# Nanobody variants against a DUF1971 domain-containing protein

Target, a DUF1971 domain-containing protein from Pseudomonadota: MNQKDCLALPPGAQAYKRTPVFTQDTVPAGLLRDHVTREGTWALIHVLEGVVRYRVPGLDVEQDLHPAAAPGVVLPQMPHSVQPVGAVRFFVEFYALQPQEQAGRPGLPSTGLVE

Starting binder, a 126-residue nanobody (VHH): EVQLVESGGGVVQPGGSLRLSCAASGFTFSDHAMHWVRQAPGKGPEWVSSILSNGGSTLYADSVKGRFTISRDNSKNTLYLQMNSLRPEDTALYYCARTKAIYGYYSLNPEEFDYSSQGTLVTVSS

Folding the sequences together gives this model.
Amino acid sequence: MNQKDCLALPPGAQAYKRTPVFTQDTVPAGLLRDHVTREGTWALIHVLEGVVRYRVPGLDVEQDLHPAAAPGVVLPQMPHSVQPVGAVRFFVEFYALQPQEQAGRPGLPSTGLVE
Amino acid sequence: EVQLVESGGGVVQPGGSLRLSCAASGFTFSDHAMHWVRQAPGKGPEWVSSILSNGGSTLYADSVKGRFTISRDNSKNTLYLQMNSLRPEDTALYYCARTKAIYGYYSLNPEEFDYSSQGTLVTVSS
């Protein structure tokens, strides 16, 4: 599989934070409706169990993410949402080209930093 | 104490312009995404626009794209909305709001905003 031309991490992006593993009962309500990453931040949505429906209205994308599929790719400044389809376990990993700057920014939870 | 105080509302004719301001105090303004929300008579809140914490990223509802411009001045703790080419359907109570980042994201849903101002009325009519 070649890199998807419009949905890929840029070369050199490095992970700097990840969320805890969420379930259908623990996913923050803000992820279930349109939200955006911080400036300069990409993300990967990793589904460990079940199905997460990933929507990006501005790109007319609706994708069912599951453990056998590639992770969902989130672009900076792009409104998107996720919806568990039944029971799920998934997490989100955040990437930046300058990860030291992003990891130290105020407003991030005190947990979830990438080592 | 967190405060958001908006101003600049009023009555304008269709095609006119208004500039709204929202003065913030009681928190570190530069650490928050800021939003404009409007509520037309008899309707629920409608997200209008957002600007991320450093001012480099802006987002607009399709209904206002190309006509409204959000901006912020972090040195003055002030959020702005320039509204051009106003239409009667833009008539609403406009309020500003903030949201905190959760992990690496900001919500765009008004129900997730953690503080909102009281609002300033914009009326577009002949």

The site centres on the target stretch from G30 to E39, flanked by T19, P20, F94, Q77 and P79. In the starting design, the binder's CDR3 runs along this stretch, with G104, Y106 and L108 making backbone hydrogen bonds to target R38, V36 and D34. The CDR2 region, including binder L52, N54, S57 and L59, meets target V36, E39, Q77 and P79. Numbering is sequential along each chain and follows no antibody scheme.

All structures and outcomes here are computed predictions, with no measurement of binding behind them.

## S57→R

With S57→R, the binder is predicted to fall far short of the starting design. Binder S57 rests against target Q77 and hydrogen-bonds to it, whereas the arginine mutant cannot be placed reliably on the target. A long, charged side chain may not fit where serine does, though there are no new contacts to confirm this. Serine stays.

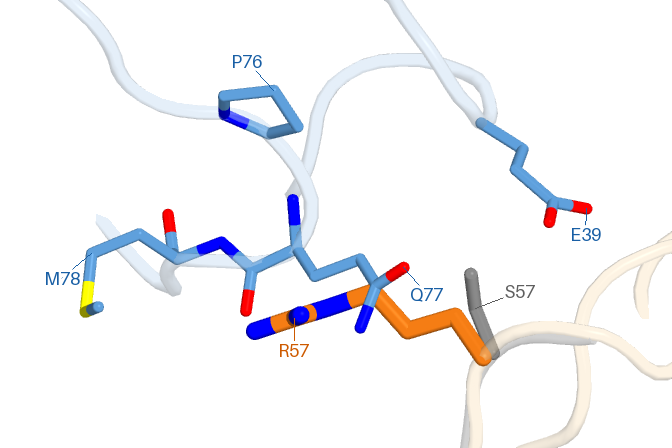
S57→R laid onto the earlier design's pose near target E39 and Q77, with the old side chain gray, the new one orange and target residues blue. Dashes in these pictures mark polar contacts in a single prediction; the discussion ignores those that don't recur across predictions.

## Y103→L

According to the prediction, the Y103→L mutant binds far worse than the starting design. Binder Y103, in CDR3, lies against target T19, P20, F94 and P109. With leucine, no dependable binding pose emerges, which suggests that a smaller, branched side chain cannot stand in for the broad ring. Tyrosine is kept.

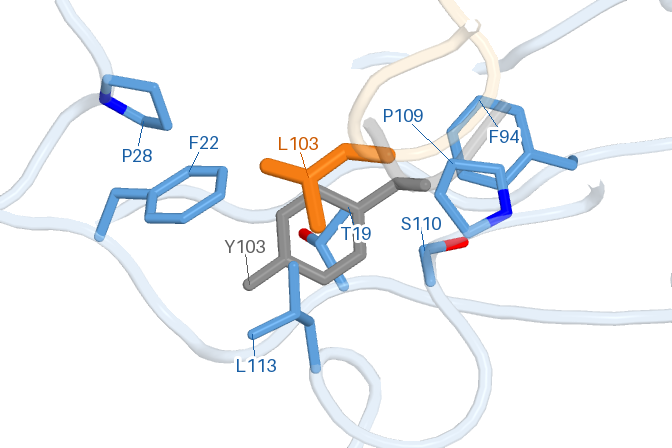
Y103→L among target residues including T19, F22, F94 and P109.

## G104→I

The G104→I mutant is expected to bind far more loosely than the starting design. Binder G104 pairs its backbone with that of target R38, while the mutant's position on the target is uncertain. Isoleucine may crowd this close approach or prevent a loop shape that glycine allows. The replacement is dropped.

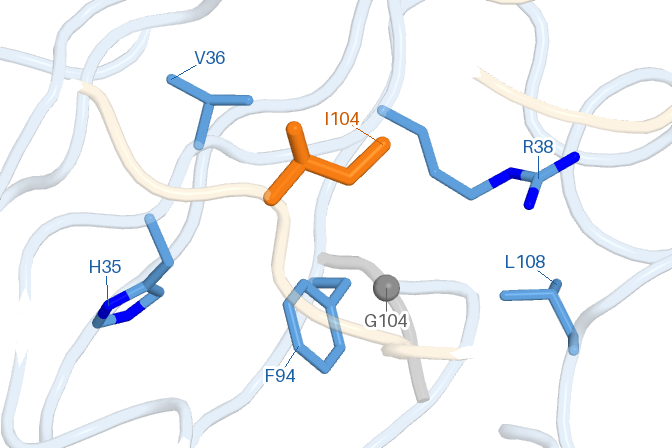
G104→I laid onto the earlier design's pose, beside target H35, V36 and R38.

## S53→D

With S53→D, the binder is predicted to outperform the starting design by a wide margin. Binder S53, in CDR2, has no consistent target contact, and the aspartate only grazes target R38 and L108, but the pose shifts. Binder L52 now leans on target R38, S57 hydrogen-bonds to the backbone of target E39, and the backbone of T58 bonds to target Q77. In exchange, binder G104 loses its bond to R38, and binder L108 leaves target H35.

A negative charge near R38 plausibly favors this new seating, so much of the gain may come through the neighbouring residues. This mutant becomes the best design so far.

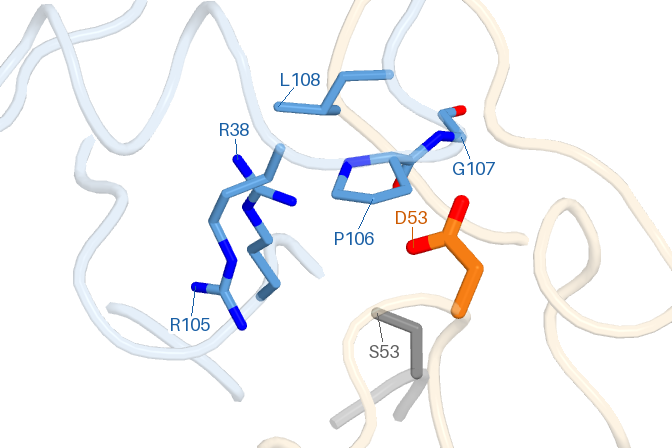
S53→D with target R38 and the target segment from R105 to L108.

## E112→D

The prediction has the E112→D mutant binding better than the best design so far. Binder E112, late in CDR3, touches target A29 and G30. The shorter aspartate instead sits against target R33 and forms a salt bridge with it. Binder E111 also gains contact with R33, and binder S57 with target Q77. Since the charge is unchanged, the benefit probably comes from where the carboxylate sits. D112 is carried forward with D53.

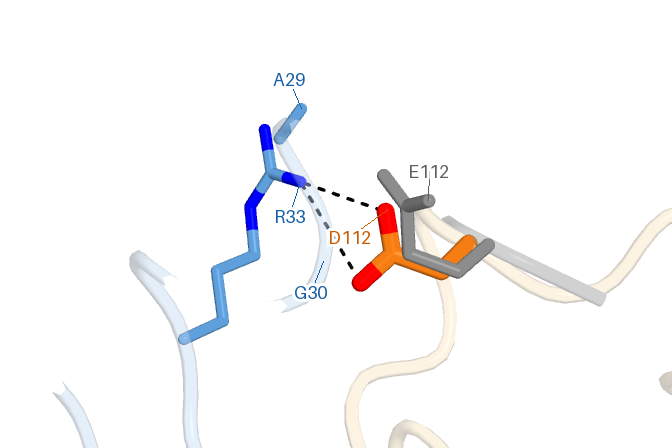
E112→D beside target A29, G30 and R33.

## Y103→D

Modelled binding of the Y103→D mutant is far looser than that of the best design so far. In the current pose, binder Y103 covers target T19, P20 and F22, and its backbone bonds to target K17. Aspartate only brushes target K17 and F94, while binder L108 and D112 lose their packing against target D34 and R33. Any attraction to the lysine seems too little to repay the loss of the ring. Y103 stays.

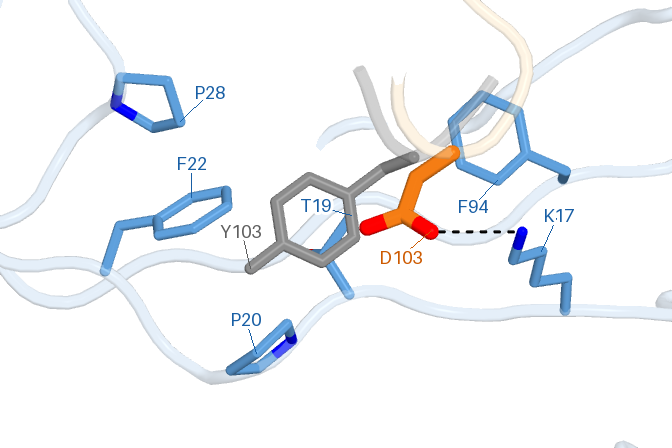
Y103→D with target K17, T19, P20, F22 and F94.

## L59→Y

With L59→Y, the binder is predicted to underperform the best design so far by a large margin. Binder L59, just past CDR2, nestles against target V36, Q77 and P79. Tyrosine adds a hydrogen bond to the Q77 backbone but gives up P79. Elsewhere, binder L52 gains target V36 and binder L108 loses its packing on target D34. The ring may be too bulky for this spot, despite the added bond. Leucine is retained.

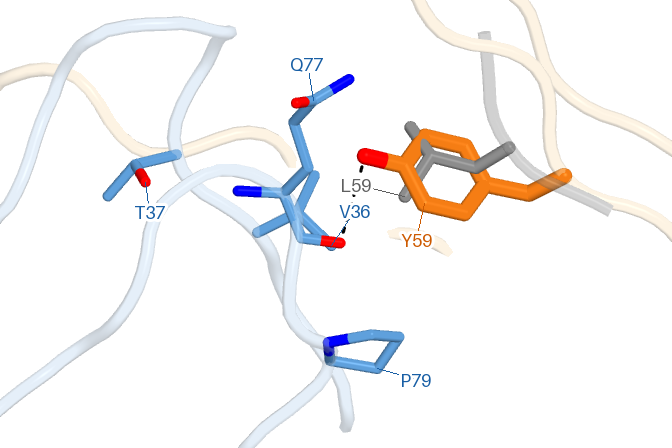
L59→Y next to target V36, Q77 and P79.

## Y106→S

According to the prediction, the Y106→S mutant binds far worse than the best design so far. Binder Y106 pairs its backbone with target V36, and it both lies against and hydrogen-bonds to target R38. The serine mutant yields no trustworthy pose. Serine could in principle make the same backbone bond, so the missing ring against R38 is the likelier cause. Y106 stays.

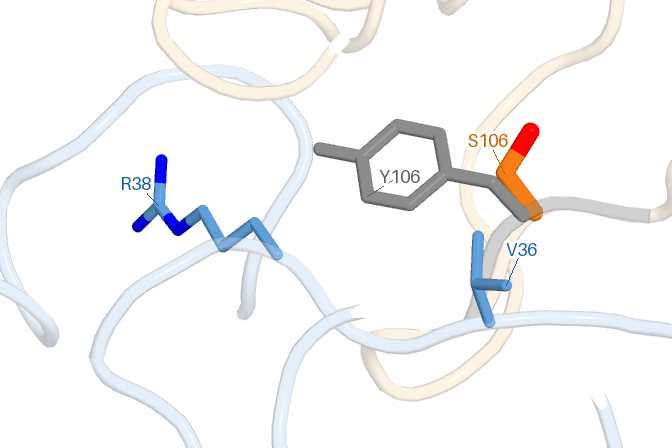
Y106→S with target V36 and R38.

## Y105→F

The Y105→F mutant is expected to bind more tightly than the best design so far. Both rings occupy a pocket lined by target L31, H35, T37, H80, V92 and F94. With phenylalanine, binder I102 gains contact with target G30 and L31, while binder L108 loses packing on target D34.

The tyrosine hydroxyl has no hydrogen-bond partner on the target, so removing it probably avoids the cost of burying a polar group in a largely nonpolar pocket. F105 joins D53 and D112.

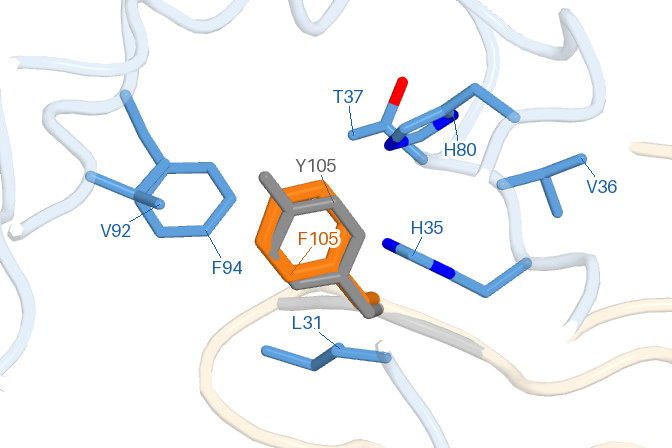
Y105→F among target L31, H35, T37, H80, V92 and F94.

## S57→A

With S57→A, the binder is predicted to underperform the best design so far. Binder S57 hydrogen-bonds to the backbone of target E39, whereas alanine merely skims target E39 and Q77. The backbone bond from binder T58 to Q77 disappears too. The serine hydroxyl appears to help hold this edge of CDR2 in place, so small size alone seems insufficient. S57 is kept.

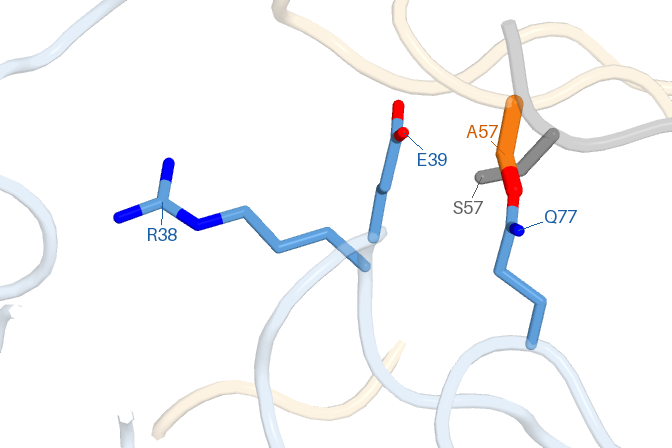
S57→A near target R38, E39 and Q77.

## T58→K

The prediction has the T58→K mutant binding about as well as the best design so far. Binder T58 bonds to target Q77 through its backbone, and lysine keeps only a faint contact there. Neither that bond nor the threonine side chain seems essential by itself. With no clear gain, T58 stays.

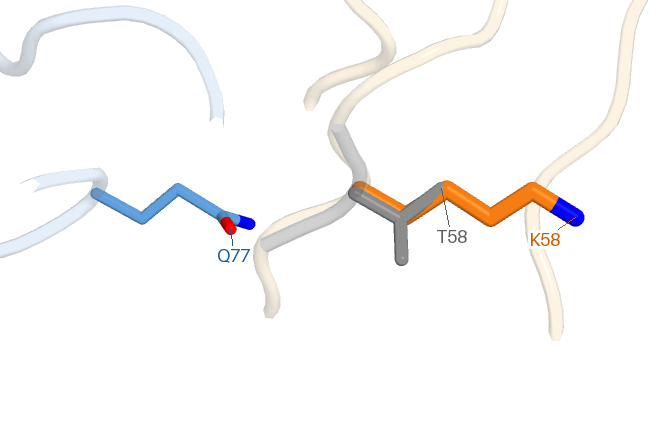
T58→K beside target Q77.

## T58→P

Computed binding of the T58→P mutant is looser than that of the best design so far. Proline loses the bond to target Q77 and makes no lasting target contact. Binder S57 also loses its bond to target E39, although binder Y103 gains contact with target P28. Since lysine is tolerated here, the likely problem is that proline constrains the backbone and disturbs its neighbour. The replacement is dropped.

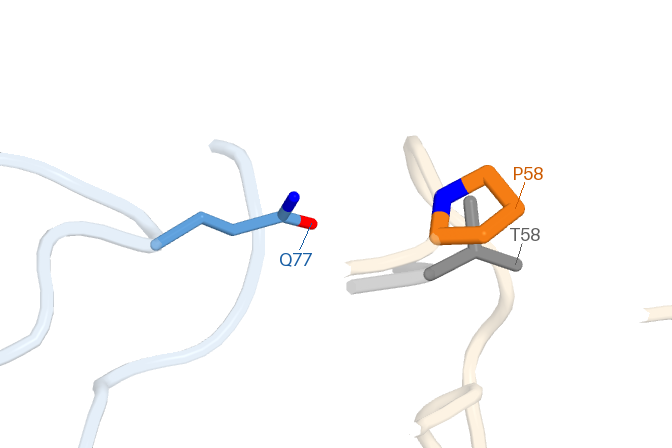
T58→P beside target Q77.

## F105→W

With F105→W, the binder is predicted to fall far behind the best design so far. Tryptophan keeps much of the pocket contact, reaches target T19 and hydrogen-bonds to target H80. However, it no longer packs against target T37 or H80, and binder I102 loses target L31. Together with the tyrosine result, this suggests a pocket sized for a plain phenyl ring. F105 stays.

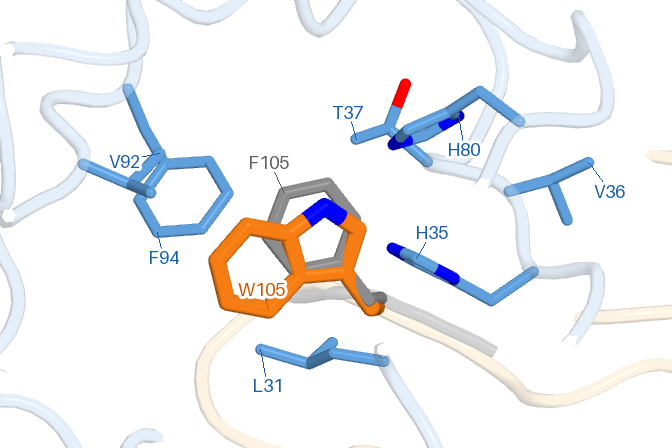
F105→W among target L31, H35, T37, H80, V92 and F94.

## Y103→D alongside F105

According to the prediction, the Y103→D mutant, now carrying F105, binds worse than the best design so far. Aspartate holds on to target T19 but loses target P20, F22 and the backbone bond to K17. The penalty is milder than in the earlier background, yet it again points to a surface that prefers an aromatic ring. Y103 is retained.

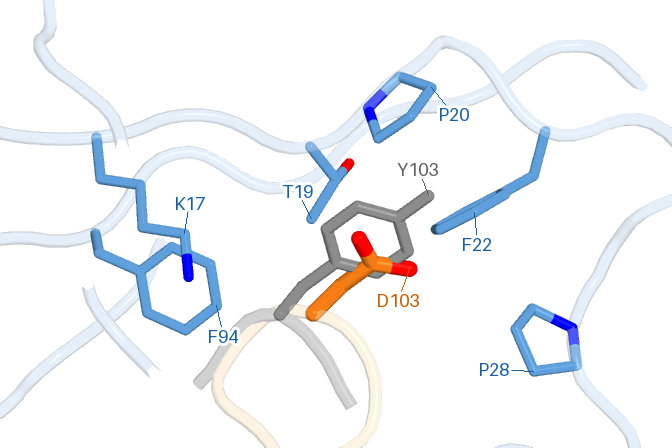
Y103→D with target K17, T19, P20 and F22.

## L59→Y alongside F105

In the F105 background, the L59→Y mutant is expected to bind far more loosely than the best design so far. Leucine contacts target V36 and Q77, while tyrosine contacts target V36 and P79 and again bonds to the Q77 backbone. Binder L52 gains V36, S57 switches its bond from target E39 to Q77, and T58 loses its bond to Q77.

The contacts lost differ between the two tyrosine mutants, so no single one explains both results. Excess bulk is a plausible common cause, and L59 stays.

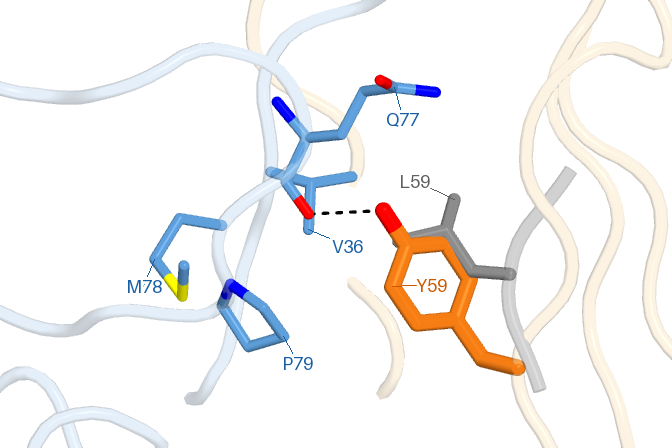
L59→Y next to target V36, Q77, M78 and P79.

## N54→W

With N54→W, the binder is predicted to perform like the best design so far. Binder N54, in CDR2, touches target R38, whereas tryptophan lies against target R105. Trading one arginine contact for another appears to be an even exchange, at a position with room to spare. N54 is kept.

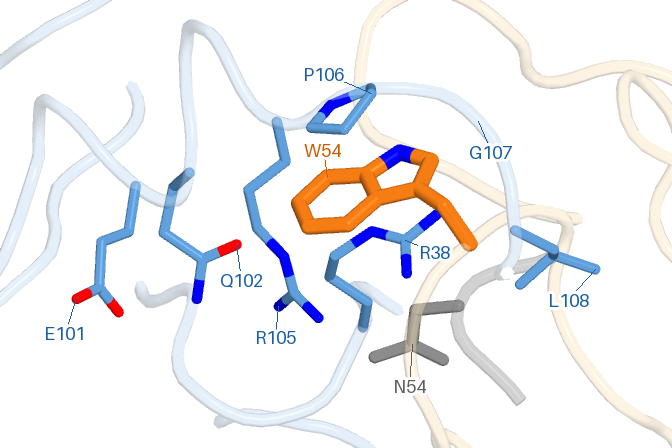
N54→W with target R38, R105 and nearby residues.

## The design with S53→D, Y105→F and E112→D

The best design overall carries these three replacements and is predicted to bind far better than the start.

Final sequence: EVQLVESGGGVVQPGGSLRLSCAASGFTFSDHAMHWVRQAPGKGPEWVSSILDNGGSTLYADSVKGRFTISRDNSKNTLYLQMNSLRPEDTALYYCARTKAIYGFYSLNPEDFDYSSQGTLVTVSS

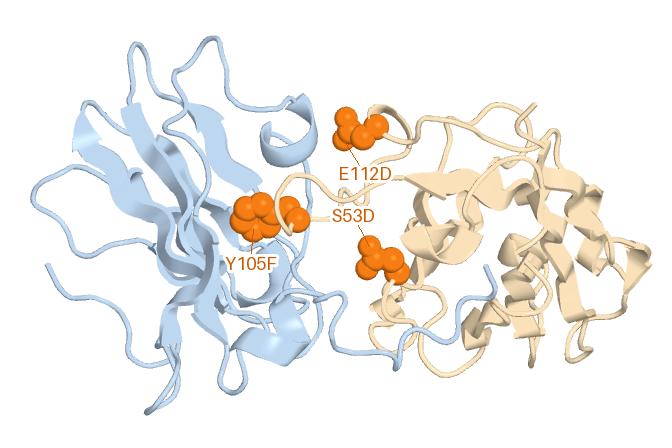
The whole final complex, with the target pale blue, the binder pale orange and the side chains that differ from the start as orange spheres.

## What this target wants from a binder

The predictions favor an aromatic CDR3 whose backbone pairs with target V36 and D34 through binder Y106 and L108. Within it, they favor tyrosine at 103 over target T19, P20 and F22, phenylalanine at 105 in the pocket around target L31, V92 and F94, and tyrosine at 106 against target R38.

They also favor acidic side chains facing the target's arginines. In the final model, binder D53 forms a salt bridge with R38, as E111 and D112 do with R33. Around CDR2, serine suits position 57, where it bonds to the target E39 backbone, and leucine suits position 59, against target V36. Tryptophan at 54 and lysine at 58 are tolerated without predicted gain.

The predictions argue against swapping the rings at 103 and 106 for smaller side chains, adding bulk at 57, 59, 104 or 105, removing the hydroxyl at 57, and placing proline at 58. At both 59 and 105, they favor a nonpolar side chain that fits over a larger one that offers an extra hydrogen bond.